# A nanobody against PTS sugar transporter subunit IIB

The nanobody covers a surface of PTS sugar transporter subunit IIB where a greasy, methionine-rich helical patch lies beside a loop with exposed backbone. All structures and changes in binding described here are predictions, not measurements.

Target: MIKIRLICAMGMSTSMVVQKMREAADQLGLKADIAAQSETAFEEQGETVDLLLLGPQIGHLLAPLQERYRDAGFPIAVIDLMDYGMLNGEKILKDGLALIEEAK

Starting nanobody: QVQLVESGGGLVQAGGSLRLSCAASGFTSSIDYAWWYRQAPGKEREWVAAINARRGTTWYADSVKGRFTISRDNAKNTVYLQMNSLKPEDTAVYYCNVAILRPSGSFDFYWGQGTQVTVSA

Predicted structure:
Amino acid sequence: MIKIRLICAMGMSTSMVVQKMREAADQLGLKADIAAQSETAFEEQGETVDLLLLGPQIGHLLAPLQERYRDAGFPIAVIDLMDYGMLNGEKILKDGLALIEEAK
Amino acid sequence: QVQLVESGGGLVQAGGSLRLSCAASGFTSSIDYAWWYRQAPGKEREWVAAINARRGTTWYADSVKGRFTISRDNAKNTVYLQMNSLKPEDTAVYYCNVAILRPSGSFDFYWGQGTQVTVSA
Repeated sequence: MIKIRLICAMGMSTSMVVQKMREAADQLGLKADIAAQSETAFEEQGETVDLLLLGPQIGHLLAPLQERYRDAGFPIAVIDLMDYGMLNGEKILKDGLALIEEAK
Repeated sequence: QVQLVESGGGLVQAGGSLRLSCAASGFTSSIDYAWWYRQAPGKEREWVAAINARRGTTWYADSVKGRFTISRDNAKNTVYLQMNSLKPEDTAVYYCNVAILRPSGSFDFYWGQGTQVTVSA
């Protein structure tokens, strides 16, 4: 099961993106655990993941988070602004899967 | 204080037209990107149209291609949705969302309150 977490600013857009990504995973027959959470909740859980995605509102956190989790072994990336706004969960998921594969 | 105010909704007969406006006020920067969404009763909010306000590039959901046109007036810091050949299926609350690029390279997003569009048969 692939585990993906999204850290985004609070808002309805994040929930819609997650739902579209889950639908895309189902259509691909992919077993994926996709959810959004705050940066604080992510850090406090100490959970390992396969991919961490950042919303475009907090893209400035990419470098600090890559440094904080440099030894964790999972990729961190910022979701493309247009894919996020268009709720293109399929493309976001497929781009994320490519990042997971590249990190192996 | 940045505020987005949608306007231009209302009741219209099928086949008619409406022009929605999304006016940004209290902001010193121009809109960089904008989207229109809609939400019909009992349904999920869906994306309708998008624009890169600096380049003028536009995108549309398949359900509205050829009927709706997103545009902007950078001097007024306003985004528009021209809706033609309206169908009852277009009945929804329409929401504007805009993105403004910060010096940090991240985007600030702002939502409007929504404007009701009702299309009668």

Numbering runs sequentially along each chain, without an antibody scheme. The target's patch comprises L81, M82, Y84, G85 and M86, and its loop runs from P56 to a helix beginning at G59 and H60. Each mutant is made from, and compared with, the best design so far, called the parent.

## CDR3 and the aromatic face beside it

The binder's S104, in CDR3, only grazes target H60. Can S104->P matter? The mutant ranks higher and becomes the parent. Proline makes the same faint contact, so the interface offers no explanation, though its ring may stiffen CDR3 in a useful shape.

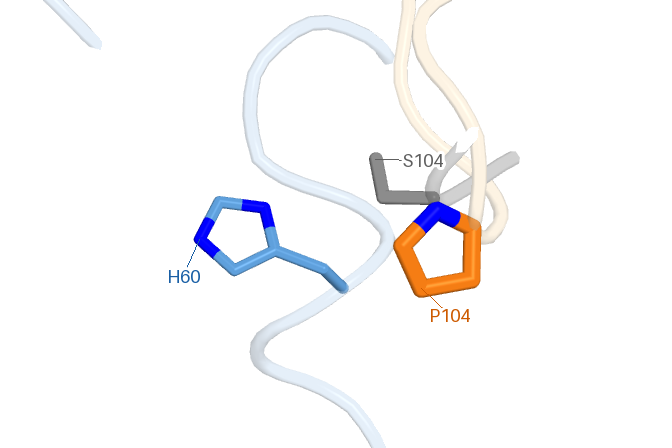
S104->P near target H60, with the old side chain gray, the new one orange and the target's residues blue. Dashes in these pictures mark polar contacts in a single prediction; some don't hold up in repeat predictions, and the text doesn't count them.

What about N97->Q + F107->W? Binder N97 has no steady partner, while F107 lies against target L81 and shares a backbone hydrogen bond with target P56. The modelled interface improves, and both substitutions are kept. Q97 hydrogen-bonds to target S13, and W107 retains the old contacts while also resting on P56. Either the longer amide or the broader ring could be responsible.

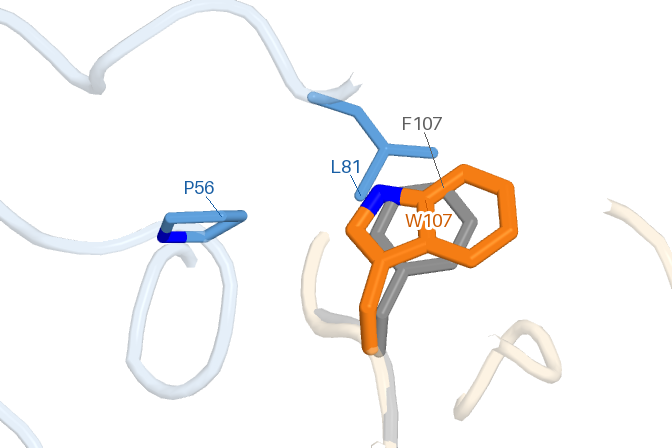
F107->W with target P56 and L81.

With binder Q97 now bonded to target S13, how does Q97->Y fare? It scores far below the parent. Tyrosine still bonds to S13, as binder W111 now does, but binder W35 loses target L81. The bulky ring may disturb neighbouring packing.

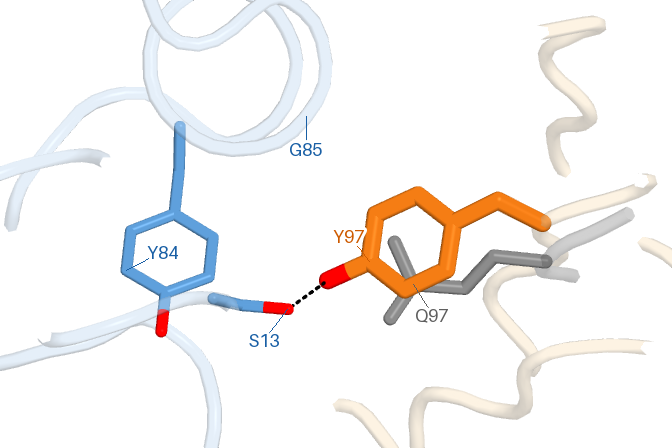
Q97->Y with target S13, Y84 and G85.

Binder W107 touches target P56 and L81 and bonds to the P56 backbone. What does W107->Q do? This mutant is expected to be a much weaker binder. Glutamine reaches both residues, but the backbone bond disappears, along with those from binder R102 and S106 to the backbone of target Q57, G59 and H60. An aromatic ring here probably helps hold CDR3 in register.

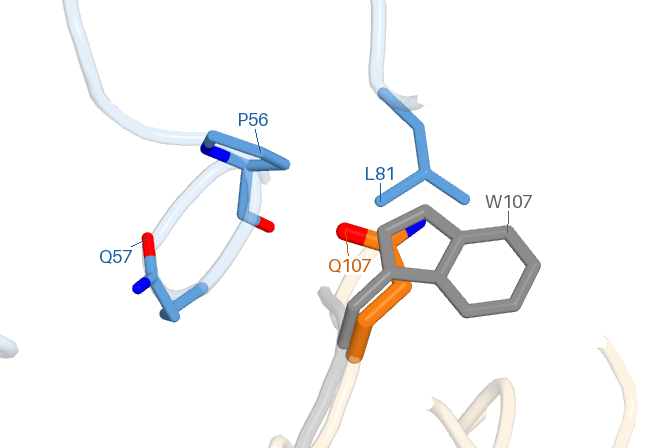
W107->Q with target P56, Q57 and L81.

Binder F109 sits among target P56, Q57, L81 and Y84. What follows from F109->I, one hydrophobic residue for another? The mutant ranks lower. Isoleucine keeps Q57 and Y84 but gives up P56 and L81, although binder A99 now meets L81. The flat ring seems to span this site better than a branched chain.

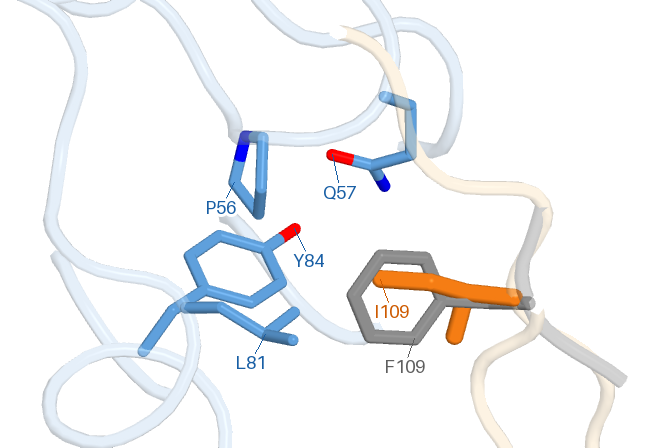
F109->I among target P56, Q57, L81 and Y84.

How about W35->L + Q97->Y, where binder W35 covers target L81, M82 and G85, and Q97 bonds to target S13? The pair scores far below the parent. No reliable bound arrangement emerges, so there are no new contacts to read. Tyrosine at 97 is already costly alone, leaving leucine's share unknown.

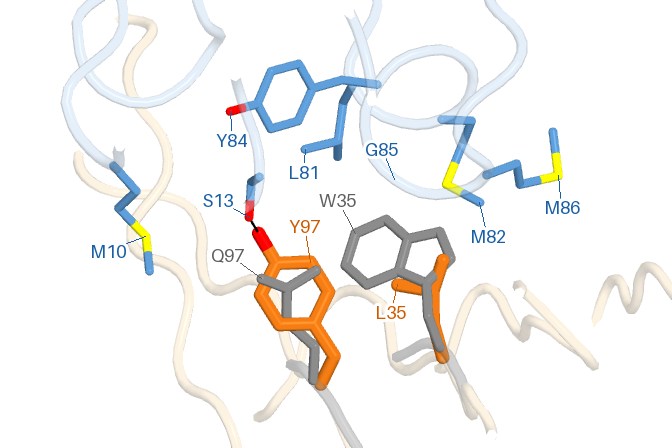
W35->L + Q97->Y with target residues including S13, L81, M82 and G85.

Binder Y33 leans on target L81 and M82, and F109 bridges the target's loop and patch. What if both grow, through Y33->W + F109->Y? The mutant ranks far lower, and its placement on the target is uncertain. Crowding is plausible, but neither substitution can be singled out.

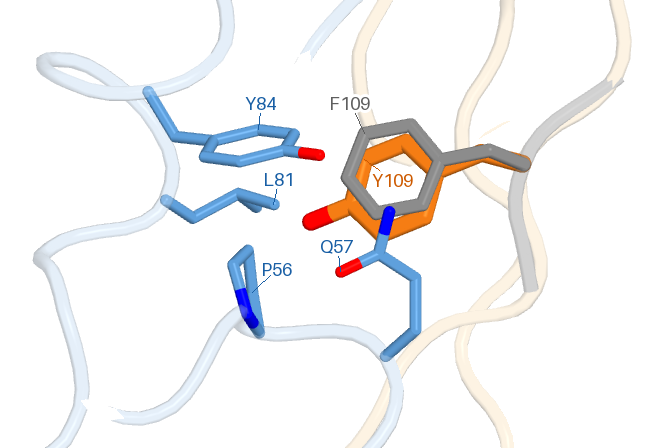
F109->Y, laid onto the parent's pose, with target P56, Q57, L81 and Y84.

## CDR2 and the methionine patch

Binder W59 lies over target M82 and M86. What comes of a smaller ring, W59->F? The mutant is expected to be a stronger binder and becomes the parent. F59 keeps both methionines, while binder W35 and A50 gain M86 and binder N52 gains M82, suggesting that this face settles closer. Binder E44 also moves clear of the like-charged target E23. The bond from binder Q97 to target S13 is lost, so it appears dispensable.

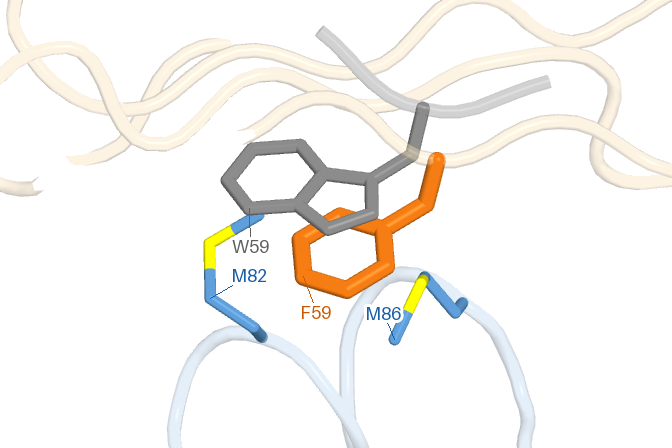
W59->F with target M82 and M86.

Now that binder N52 meets target M82, what does a charge do there, as in N52->D? The mutant ranks about level with the parent, which keeps asparagine. Aspartate also touches M82, so the similar shape may count for more than the charge.

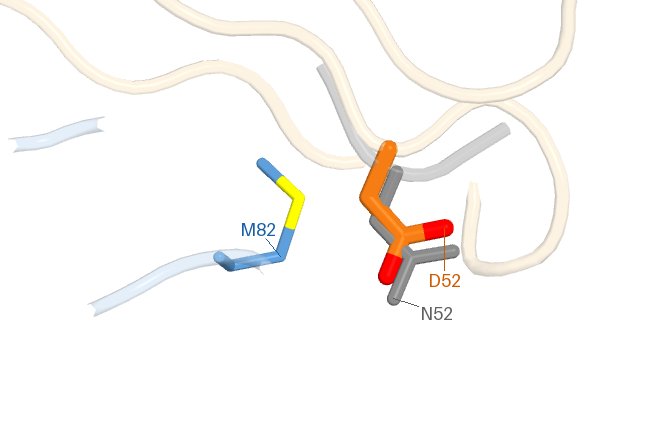
N52->D beside target M82.

## The target's loop and its border with the patch

What happens with Y33->D + F109->S? Binder Y33 contacts target L81 and M82, and F109 contacts target P56, Q57, L81 and Y84. The modelled interface deteriorates sharply. D33 keeps its partners, but S109 offers only a hydrogen bond to Q57. Binder N52 loses M82, and binder S106 loses its bonds to the backbone of target Q57 and G59. The missing ring at 109 may loosen CDR3, though a charge against the greasy patch could also hurt.

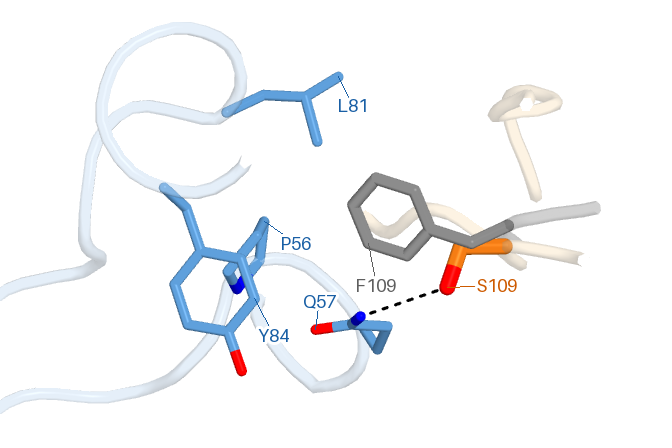
F109->S with target P56, Q57, L81 and Y84.

Binder S106 hydrogen-bonds to the backbone of target Q57, G59 and H60, and to the H60 side chain. How does changing it along with the bridging F109, in S106->R + F109->V, turn out? Much weaker binding is expected. Arginine merely brushes the target's loop, valine retains only Q57, and binder R102 and W107 lose their bonds to the target backbone. Arginine is probably too long for serine's niche, and valine too short to bridge.

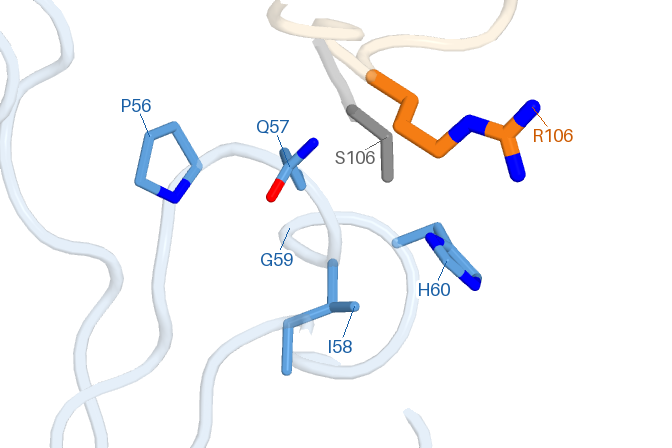
S106->R along target P56 to H60.

Next to S106 and its hydrogen bonds, binder G105 skims target P56, G59 and H60. Where does G105->K + S106->I land? It ranks far below the parent. Lysine hardly reaches H60, isoleucine rests against it without bonding, and binder R102 and W107 again lose their bonds to the target backbone. The cause may be the loss of serine's hydroxyl, of glycine's freedom to turn, or both.

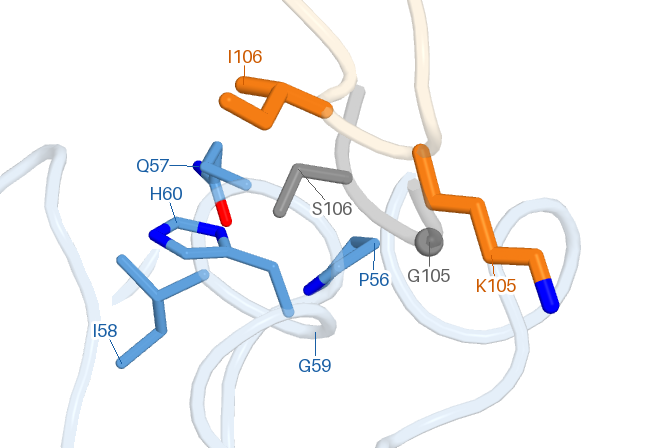
G105->K + S106->I along target P56 to H60.

And S106->V + W107->Y, which replaces that bonded serine and the binder's ring on target P56 and L81? This mutant scores far below the parent. Valine touches only H60, tyrosine keeps L81 but loses P56, and binder R102 releases target Q57. Farther off, binder Q97 and W111 gain target S13 and M16 respectively, while binder E44 again nears target E23. The nanobody may shift as its hold on the loop slips.

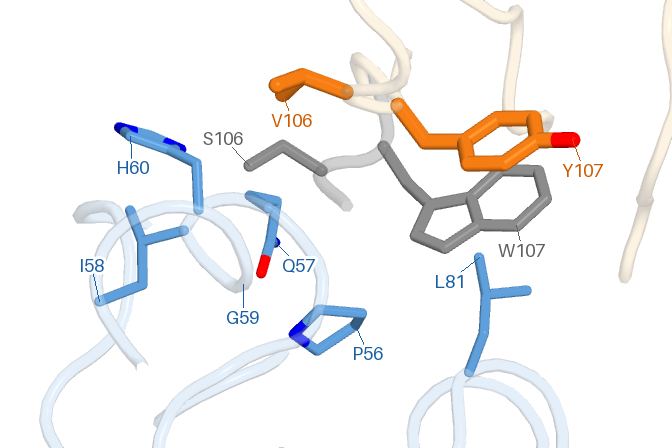
S106->V + W107->Y with target P56 to H60 and L81.

## Around target M82 and H60

Binder I51 lightly brushes target M82, and N52 rests on it. What do two large rings, I51->W + N52->W, bring? The modelled interface deteriorates greatly. W51 finds no steady partner, and W52 simply keeps M82. These contacts do not explain so large a drop, though the bulk might strain CDR2.

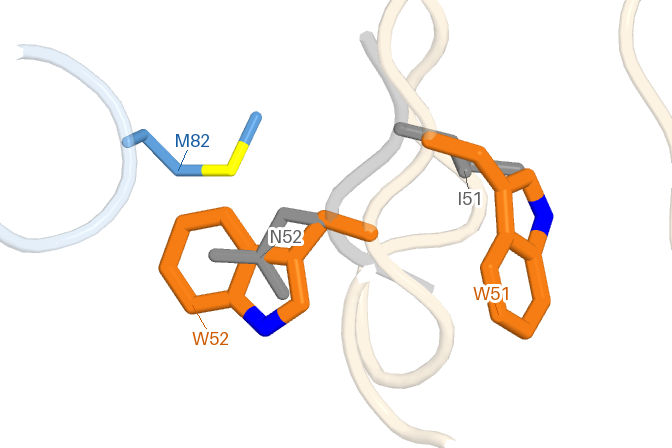
I51->W + N52->W beside target M82.

Binder S106 bonds along the target's loop, and W107 covers target P56 and L81. How does S106->V + W107->F compare? It ranks lower, though less severely than the tyrosine version. F107 preserves tryptophan's contacts, including the P56 backbone bond, which may soften the loss. Valine touches target Q57 and H60 but cannot replace serine's hydrogen bonds, and binder R102 again loses Q57.

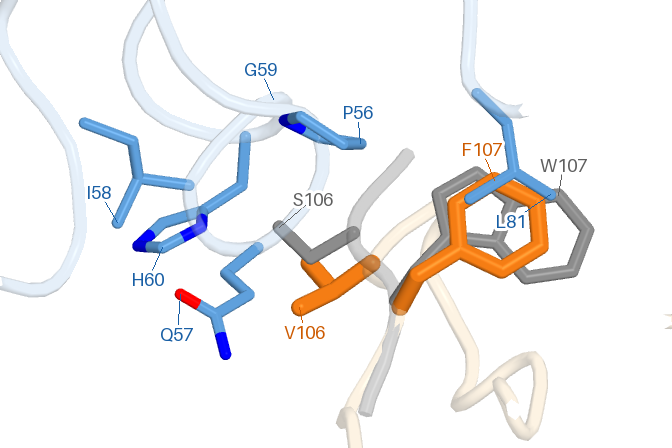
S106->V + W107->F with target P56 to H60 and L81.

What of I51->F alone, at a binder position that scarcely reaches target M82? The ranking is essentially unchanged, and the parent keeps isoleucine. Phenylalanine makes an equally faint contact, so this side chain probably contributes little directly.

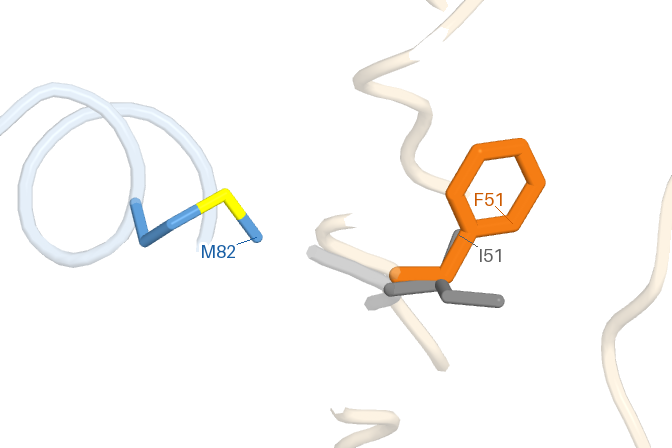
I51->F near target M82.

## The whole interface

The best design carries W59->F + N97->Q + S104->P + F107->W. It ranks far higher than the starting nanobody, and its interface is predicted with confidence.

Final nanobody: QVQLVESGGGLVQAGGSLRLSCAASGFTSSIDYAWWYRQAPGKEREWVAAINARRGTTFYADSVKGRFTISRDNAKNTVYLQMNSLKPEDTAVYYCQVAILRPPGSWDFYWGQGTQVTVSA

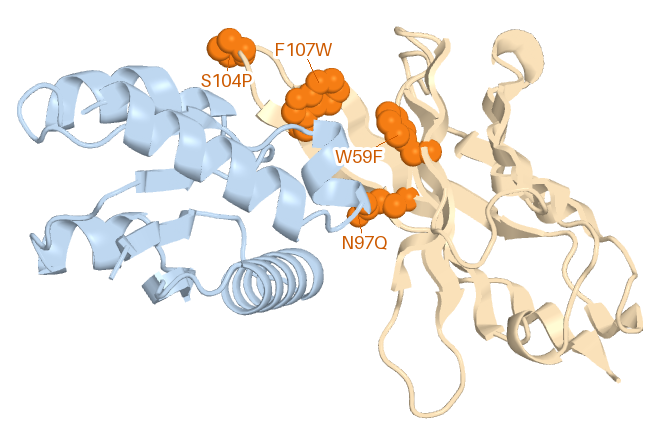
The final complex, with the target pale blue, the binder pale orange and side chains that differ from the start as orange spheres.

So what does this target want? Along its loop, the predictions favor a small hydrogen-bonding serine at binder position 106, supported by R102, with tryptophan at 107 and phenylalanine at 109 linking target P56 to L81. Proline is favored at binder position 104, perhaps for loop shape. Over the methionine patch, the favored binder presents an aromatic face of Y33, W35, Y37 and W47, with phenylalanine preferred to tryptophan at 59.

The predictions argue against tyrosine at binder position 97, paired tryptophans at 51 and 52, and removing the rings at 107 or 109. Every mutant that replaces S106 also ranks lower, although each carries a second substitution. Above all, they favor close hydrophobic packing that leaves the hydrogen bonds to the target's backbone intact.